Substitutions in a nanobody against a Pseudomonas DUF2846 domain-containing protein

Target sequence: MKRTVGLLALIGALHGCASVPMGDQATDNEMKRFGTIPDMSRIYIYRNETMGAAIKMTVTIDGRVIGATAANTYLVADVPAGPHTIGSDAENLTMLKVNTLPGKNIYVWQEVKMGFGYARSQLHLVPEAEGKEGVLETKLASSL

Starting nanobody, numbered sequentially along its chain: EVQLVESGGGLVQAGGSLRLSCVASGITSSSYLMAWYRQPPGNERDWVATIAYGYTFYADSVKGRFTVSRDNAKNTLYLQMNSLEPEDTATYYCWDNRNQIWGQGTLVTVSS

Folding the sequences together gives this model.
């Protein structure tokens, strides 16, 4: 049966499209409870667009790579409260400075901007309700 | 195929210096974002330093002592480590973000 060849090609295309490691389902479920950590801040960085599927973008916090996102993925990191710089690396590095509070989660939307043959990102700190909705539309990518 | 090879590790006395190198082969350019990590014996891998588009970033534990740099003509990432302490003992790894690959690591042992 040679549908396997066609299926493998489709599977290969799907695997090649995302090209980011995915987090496990249990961790994705736990992060989507939006729990807080009393002495820390949890930062969610998400992409909820569908059109940038082939484009992966590296996310950094204070210069440390925490992972890469693809369309419909998010990353999460726990950091000490205080000032932090969130970076998004695609065709250029863009940065967003935030000041986090203990026991508070923040939500950062990684907007994908498309042009002729290129993609860039912009980072937005969004209100909690908007951020939770955006994260719920996505799936957890693996952290570095 | 891209490969990263670290070198320059070894045994050094506390207060001493070492320079690590990470040579990248099989790439045509330039990135972008490369980093140094280290894994102390029996512990998890820790971030040390990043160089990205001319910006440099350092973990608090190494700020002022370590300097990351690169030579794009040689496709080589460097980590200059000064004022070494026993707590700096670890296997040091190079990371190339574009290709999502690690090097093999180079061991640094700092004796008191």
């Amino acid at each position: 049966m040679k549908r396997t060849v066609g299926l493998l090609a489709l599977i290969g295309a799907l695997h090649g499209c995302a090209s980011v490691p995915m987090g496990d389902q249990a961790t994705d479920n736990e992060m989507k409870r939006f729990g807080t950590i009393p002495d820390m801040s949890r930062i969610y960085i998400y992409r909820n667009e569908t059109m940038g599927a082939a484009i992966k973008m590296t996310v950094t916090i204070d210069g440390r790579v925490i992972g890469a996102t693809a369309a419909n993925t998010y990353l999460v990191a726990d950091v000490p409260a205080g000032p932090h710089t969130i970076g998004s690396d695609a065709e250029n590095l863009t940065m967003l400075k935030v000041n986090t509070l203990p026991g508070k989660n923040i939500y950062v939307w990684q907007e994908v901007k498309m042009g002729f043959g290129y993609a860039r990102s912009q980072l937005h700190l969004v209100p909690e309700a908007e951020g939770k909705e955006g994260v719920l539309e996505t799936k957890l990518a693996s952290s570095l | 195929e891209v490969q990263l090879v670290e070198s320059g590790g070894g045994l050094v006395q506390a207060g001493g210096s070492l320079r690590l190198s990470c040579v990248a082969s099989g790439i045509t350019s330039s990135s972008y974002l490369m980093a140094w990590y280290r894994q102390p014996p029996g512990n998890e891998r820790d971030w040390v330093a990043t160089i990205a588009y001319g910006y440099t970033f350092y973990a608090d534990s190494v700020k002022g002592r370590f300097t990351v740099s690169r030579d794009n003509a040689k496709n080589t990432l460097y980590l200059q480590m000064n004022s070494l302490e026993p707590e700096d003992t670890a296997t040091y790894y190079c990371w190339d973000n574009r290709n999502q690959i690690w090097g093999q690591g180079t061991l640094v042992t700092v004796s008191s």

All structures and binding effects here are computed predictions, not experimental measurements.

1. Does F to L at position 57, in CDR2, leave the nanobody binding better or worse than its parent, the best design so far? Much worse, by prediction. F57 rests against the target's loop residues D62 and G63, whereas the candidate cannot be placed reliably. Glycine leaves its backbone exposed, and a flat ring probably covers that surface better than a branched leucine.

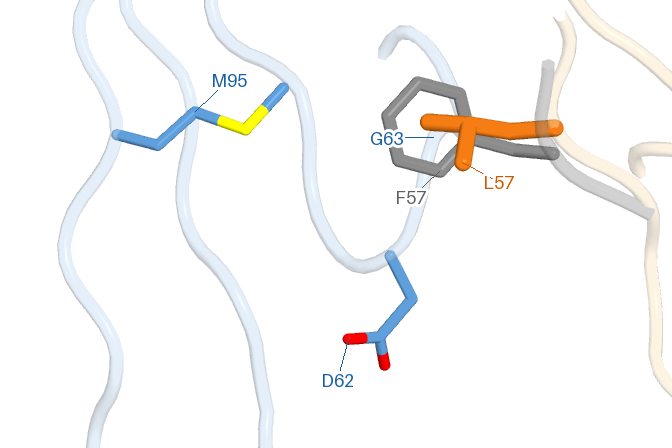
F to L at position 57 near target D62, G63 and M95, with the old side chain gray, the new one orange and target residues blue. In every panel, a dashed line is a polar contact in that particular model; only those that persist from model to model count as bonds in the text.

2. Suppose Y to H at position 32 (CDR1) and Y to Q at position 53 (CDR2) are introduced together. What happens to binding? It is predicted to improve, and this candidate becomes the parent. Y32 has no stable contact, and H32 only grazes target D89. Y53 hydrogen-bonds to D89 and lies against target N92 and L93, while Q53 keeps only L93. The nanobody shifts: its A52 meets target L93, its F57 reaches target T85, and its N97 hydrogen-bonds to D89, although its W95 leaves target L144. Smaller side chains may allow a better seating, but neither substitution can be credited alone.

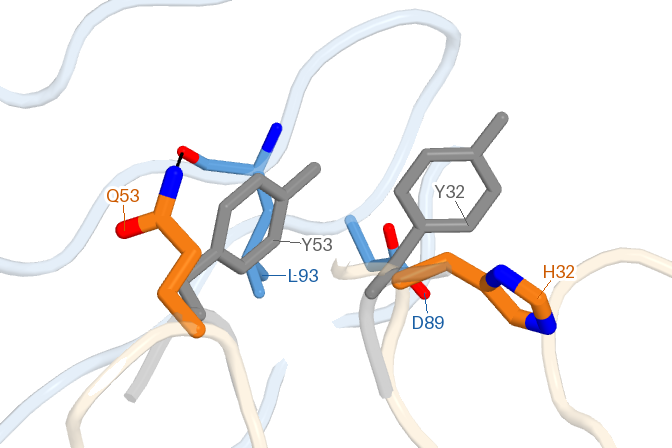
Y to Q at position 53 and Y to H at position 32 near target D89 and L93, with the old binder overlaid on the new pose.

3. How do Y to F at position 55 (CDR2) and R to W at position 98 (CDR3) affect the thermodynamic favourability of binding? It is predicted to fall sharply. F55 lies against target M95, as Y55 does. R98 only brushes target D89, A90 and E91, whereas W98 settles against target A90, E91 and Y118. The nanobody's H32 also gains a hydrogen bond to D89 and contact with E91. These added contacts do not explain the loss.

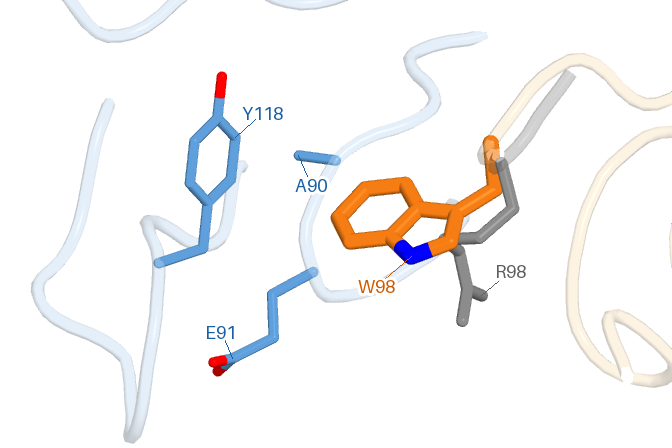
R to W at position 98 near target A90, E91 and Y118, with the old binder overlaid on the new pose.

4. True or false: T to N at position 50, in CDR2, strengthens binding. False; predicted binding is far weaker. T50 sits against target G63 and hydrogen-bonds to its backbone, but with N50 no dependable complex emerges. Asparagine can also form hydrogen bonds, so threonine's compact, branched shape may be what matters.

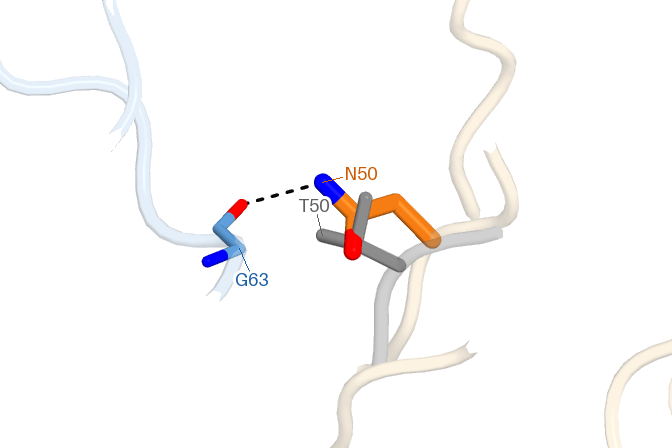
T to N at position 50 beside target G63.

5. Is binding better or worse with L to N at position 33 (CDR1) and R to L at position 98? It is expected to be much worse. In the parent, the backbone of L33 hydrogen-bonds to target D89, and R98 skims the target nearby. The candidate has no convincing binding position. A polar side chain at 33 might unsettle CDR1, but the effects of the two substitutions cannot be separated.

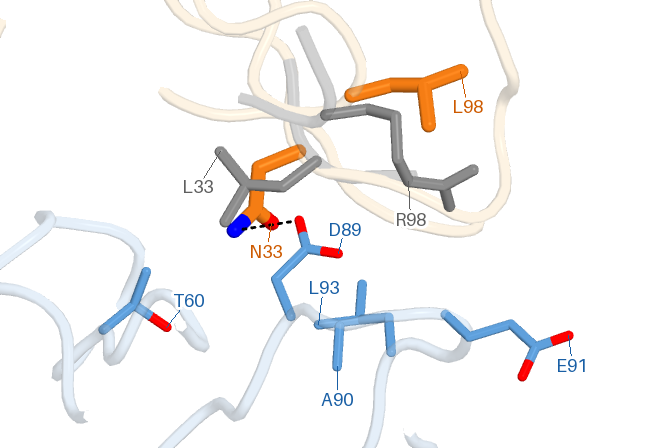
L to N at position 33 and R to L at position 98, with target T60, D89, A90, E91 and L93.

6. Suppose the nanobody receives Y to E at position 55 and Q to E at position 100 (CDR3). How does binding respond? It is predicted to improve, making this candidate the parent. E55 keeps tyrosine's contact with target M95 and adds a salt bridge to target K97. Where Q100 hardly reaches target T58, E100 pairs with target K56. Matching these lysines with acids plausibly outweighs the lost contact between nanobody A52 and target L93, though each substitution's share is unknown.

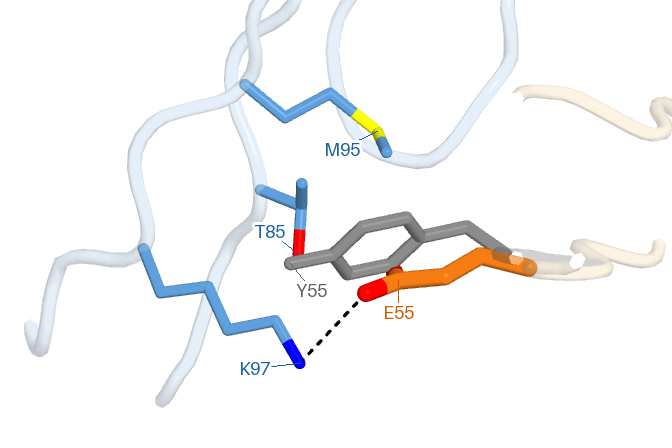
Y to E at position 55, with target T85, M95 and K97.

7. What do Q to W at position 53 and N to Y at position 97 (CDR3) do to the favourability of binding? The prediction is a steep drop. Q53 touches target L93 and M95 and hydrogen-bonds to the L93 backbone, while W53 merely leans on L93. N97 hydrogen-bonds to target T58 and D89, while Y97 only rests against target T58 and V65. Nanobody L33 gains contact with target T60, but the new packing apparently cannot replace the hydrogen bonds.

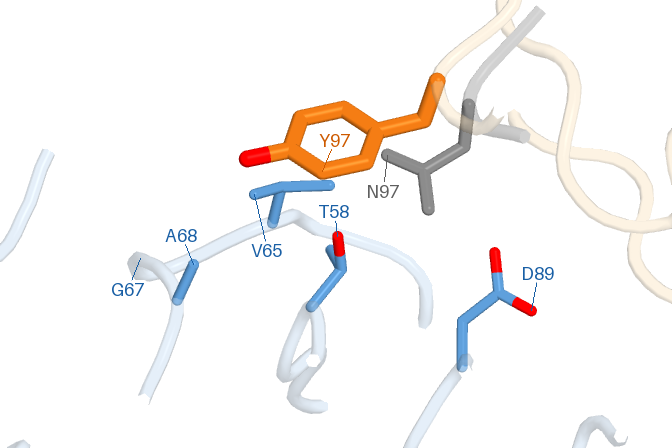
N to Y at position 97, with target T58, V65 and D89.

8. True or false: T to N at position 50 strengthens binding in the current parent. False; modelled binding weakens. This time N50 reproduces threonine's packing and hydrogen bond at target G63. Nanobody D46 gains a salt bridge to target R64, and nanobody R98 a hydrogen bond to the backbone of target E91, while Q53 loses its packing against target L93. These contacts give no clear reason for the decline.

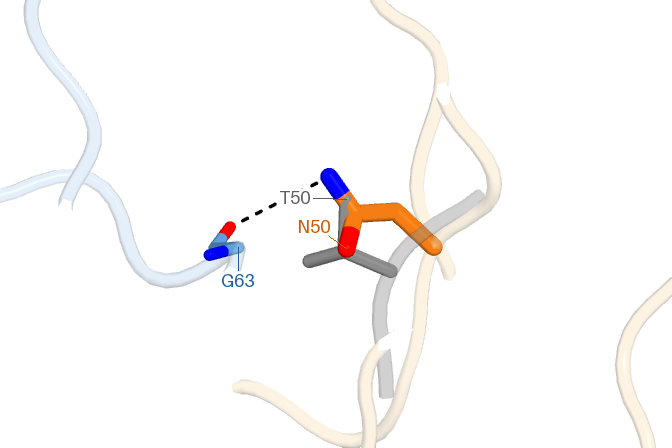
T to N at position 50, with target G63.

9. Do F to Q at position 57 and R to N at position 98 give a stronger or a weaker binder than the parent? A far weaker one, as computed. F57 now spans target D62, G63, T85 and M95, while R98 has only glancing contact with target D89 and E91. The candidate finds no reliable fit. Losing the ring is a plausible cause, although this pair does not isolate it.

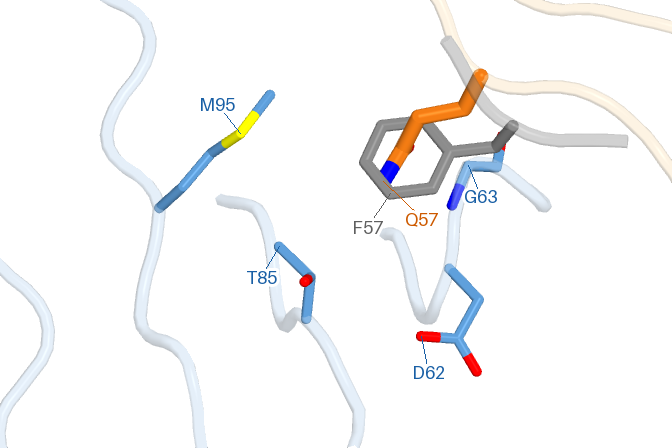
F to Q at position 57, with target D62, G63, T85 and M95.

10. Suppose T to Q at position 50 is introduced. What becomes of binding? It is expected to weaken greatly. T50 hydrogen-bonds to the backbone of target G63, whereas the candidate's placement is uncertain. Glutamine is probably too long for so close an approach to the loop.

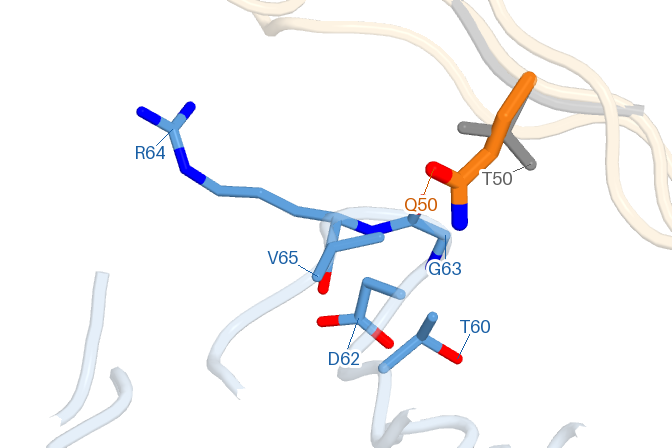
T to Q at position 50 near target T60, G63 and V65, with the candidate overlaid on the parent's pose.

11. How is the favourability of binding affected by F to Q at position 57 alone? It goes down greatly in the prediction. Of the target residues under F57, Q57 retains only G63. The nanobody shifts, bringing its L33, W47 and E55 against target V65, D62 and L93, respectively. However, E55 loses its salt bridge to target K97, and nanobody N97 its hydrogen bond to target D89. The ring thus seems to hold other contacts in register.

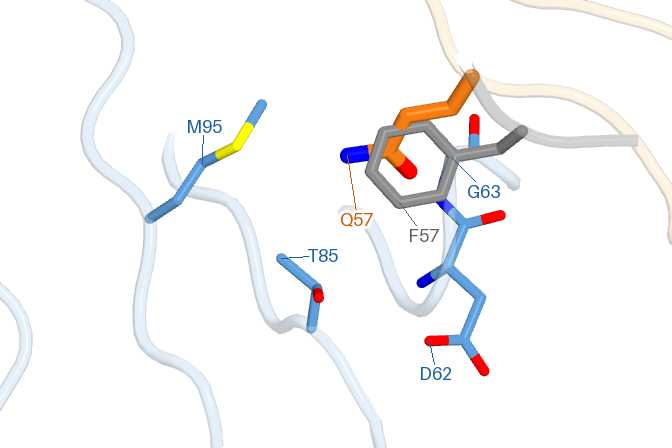
F to Q at position 57 among target D62, G63, T85 and M95.

12. True or false: R to K at position 98 strengthens binding. True; predicted binding improves, and this candidate becomes the parent. R98 only skims target D89 and E91, and K98 has no lasting target contact. Nanobody Q53 also loses its hydrogen bond to the backbone of target L93. Lysine keeps the positive charge in a smaller group, but the contacts do not explain the gain.

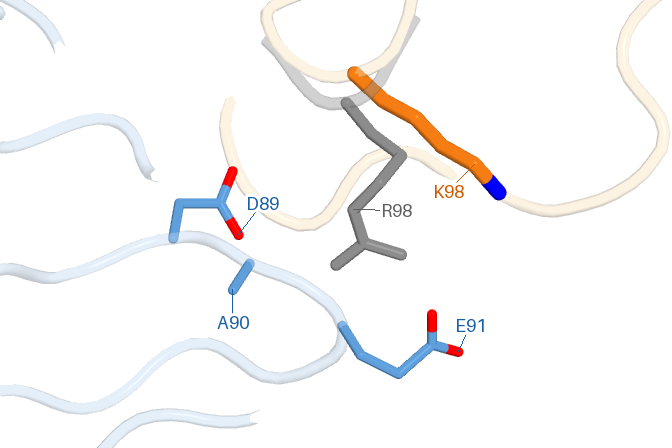
R to K at position 98, with target D89, A90 and E91.

13. With F to Y at position 57, does the candidate hold the target more or less tightly than the parent does? Less tightly, by prediction. Y57 stays against target D62 and G63 but loses target T85 and M95, and nanobody E55 parts from both target M95 and K97. The added hydroxyl may fit poorly here, displacing the ring and its neighbour.

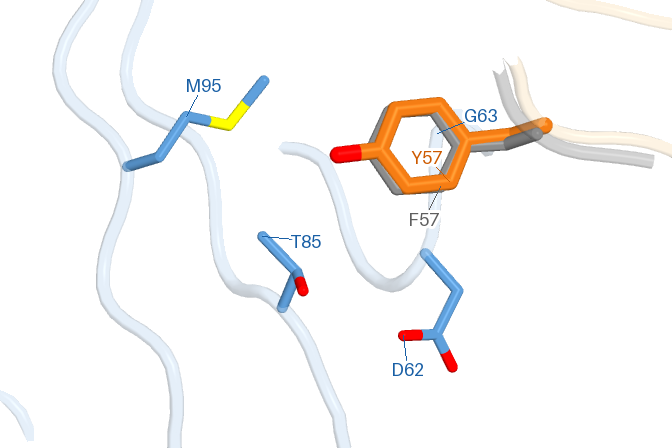
F to Y at position 57, with target D62, G63, T85 and M95.

14. Suppose the parent takes H to I at position 32. What happens to binding? It is expected to weaken. H32 now hydrogen-bonds to the backbone of target E91 and lies against target N92 and L93. I32 keeps only L93. Its side chain cannot form hydrogen bonds, which probably makes it a poorer partner for this polar loop.

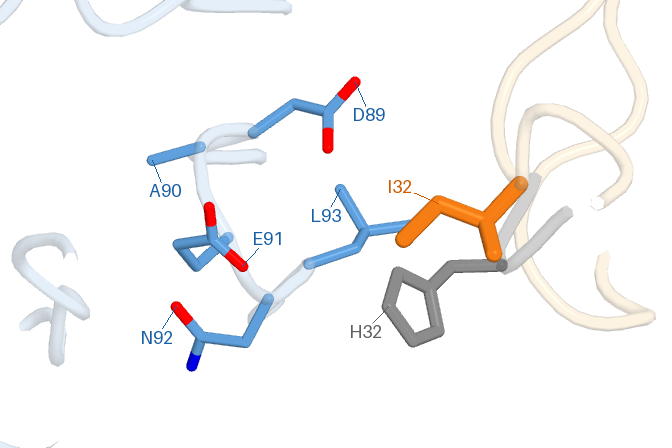
H to I at position 32, with target E91, N92 and L93.

15. How does the favourability of binding change with L to I at position 33 and T to R at position 50? It is computed to fall a long way. L33 makes only faint contact with target T60 and D89, while T50 holds the backbone of target G63. No trustworthy arrangement appears for the candidate. A long, positive arginine near target R64 could crowd or repel, though I33 may contribute too.

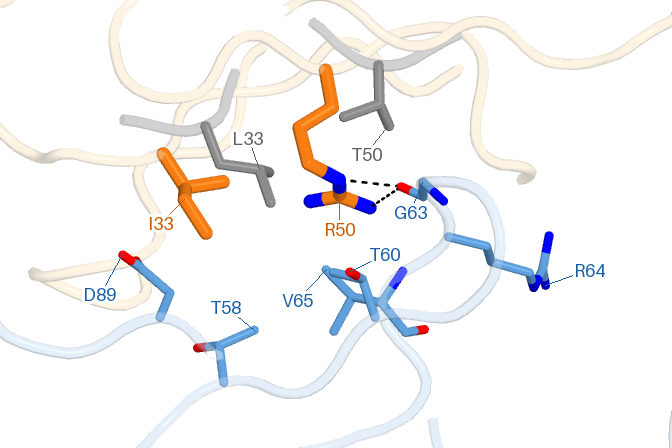
T to R at position 50 and L to I at position 33, with target T60, G63, R64 and D89.

16. True or false: F to W at position 57 strengthens binding. False; predicted binding gets weaker. W57 covers target D62, G63, T85 and M95 just as F57 does, but nanobody E55 loses contact with M95. The larger ring seems to fill the same role at its neighbour's expense.

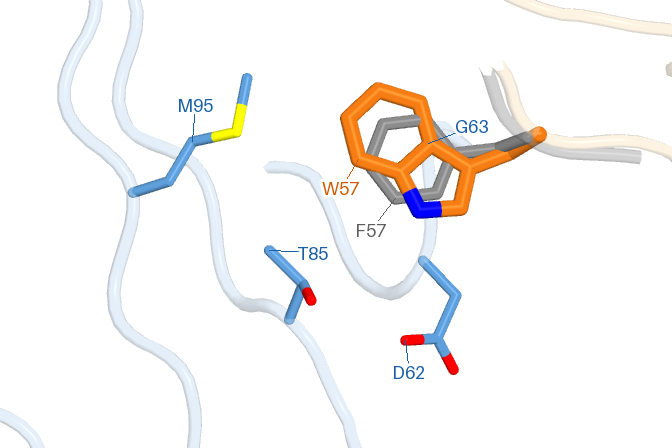
F to W at position 57, with target D62, G63, T85 and M95.

17. Is binding better or worse when T to N at position 50 accompanies F to Y at position 57? Much worse, as modelled. The parent's T50 and F57 both meet target G63, and the candidate cannot be positioned with confidence. Each substitution is unfavourable alone, and together they probably disrupt the hold on this loop.

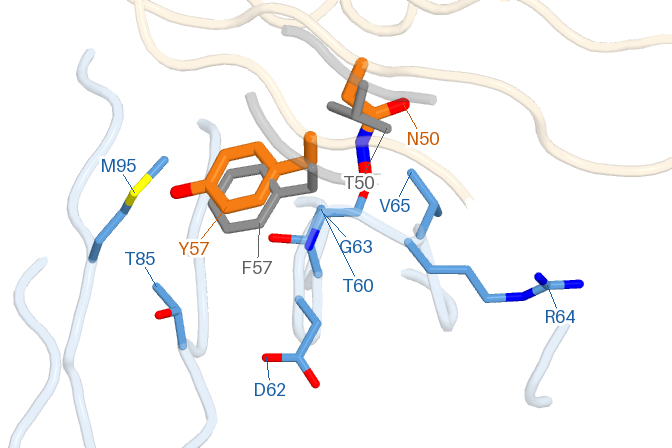
F to Y at position 57 and T to N at position 50, with target D62, G63, T85 and M95.

18. Suppose H to L at position 32 and F to R at position 57 are introduced. How does binding fare? It is predicted to weaken severely. No credible complex emerges. Leucine cannot make histidine's hydrogen bond to target E91, and flexible, charged arginine is probably a poor replacement for the ring over target G63 and M95. Either or both may be responsible.

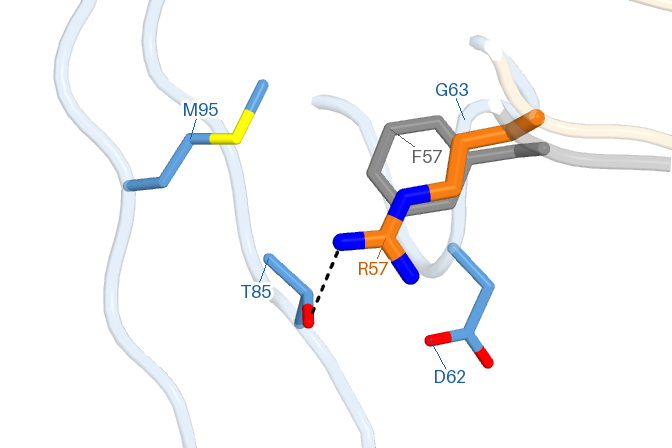
F to R at position 57, with target D62, G63, T85 and M95.

The best design is candidate 12, predicted to bind far better than the starting nanobody, with a confidently modelled interface. It carries Y to H at position 32, Y to Q at position 53, Y to E at position 55, R to K at position 98 and Q to E at position 100.

Final sequence: EVQLVESGGGLVQAGGSLRLSCVASGITSSSHLMAWYRQPPGNERDWVATIAQGETFYADSVKGRFTVSRDNAKNTLYLQMNSLEPEDTATYYCWDNKNEIWGQGTLVTVSS

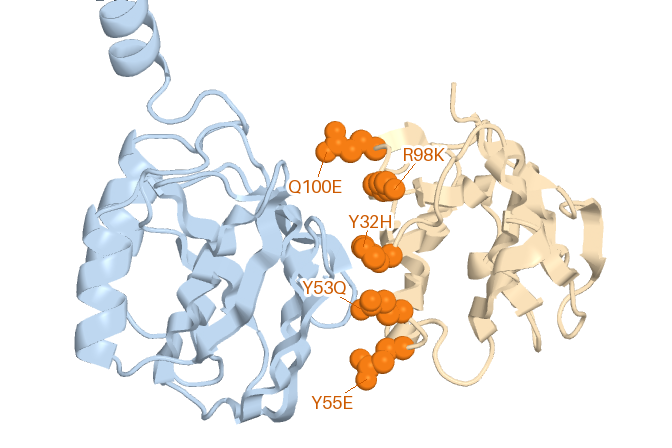
The whole final complex, with the target pale blue, the nanobody pale orange and side chains that differ from the start as orange spheres.

The predictions favour a binder that fits closely around the target's G63 loop, using framework W47 against target G63 and R64, a small hydrogen-bonding threonine at 50, and phenylalanine at 57. Every replacement tried at 50 or 57 fares worse. As single substitutions at 57, other aromatic rings cost less than leucine or glutamine.

Around that centre, the predictions favour polar side chains with specific partners: histidine at 32 for the backbone of target E91, asparagine at 97 for target T58 and D89, and glutamates at 55 and 100 for target K97 and K56. Glutamine at 53 lies against target L93. The evidence for positions 53, 55, 97 and 100 comes only from paired substitutions, and lysine at 98 is preferred without a clear structural reason.

They disfavour longer side chains at 50, loss of the ring at 57, aliphatic residues at 32, and bulky aromatics at 53 and 97 together. Against this target, extra contact alone is a poor guide to predicted binding.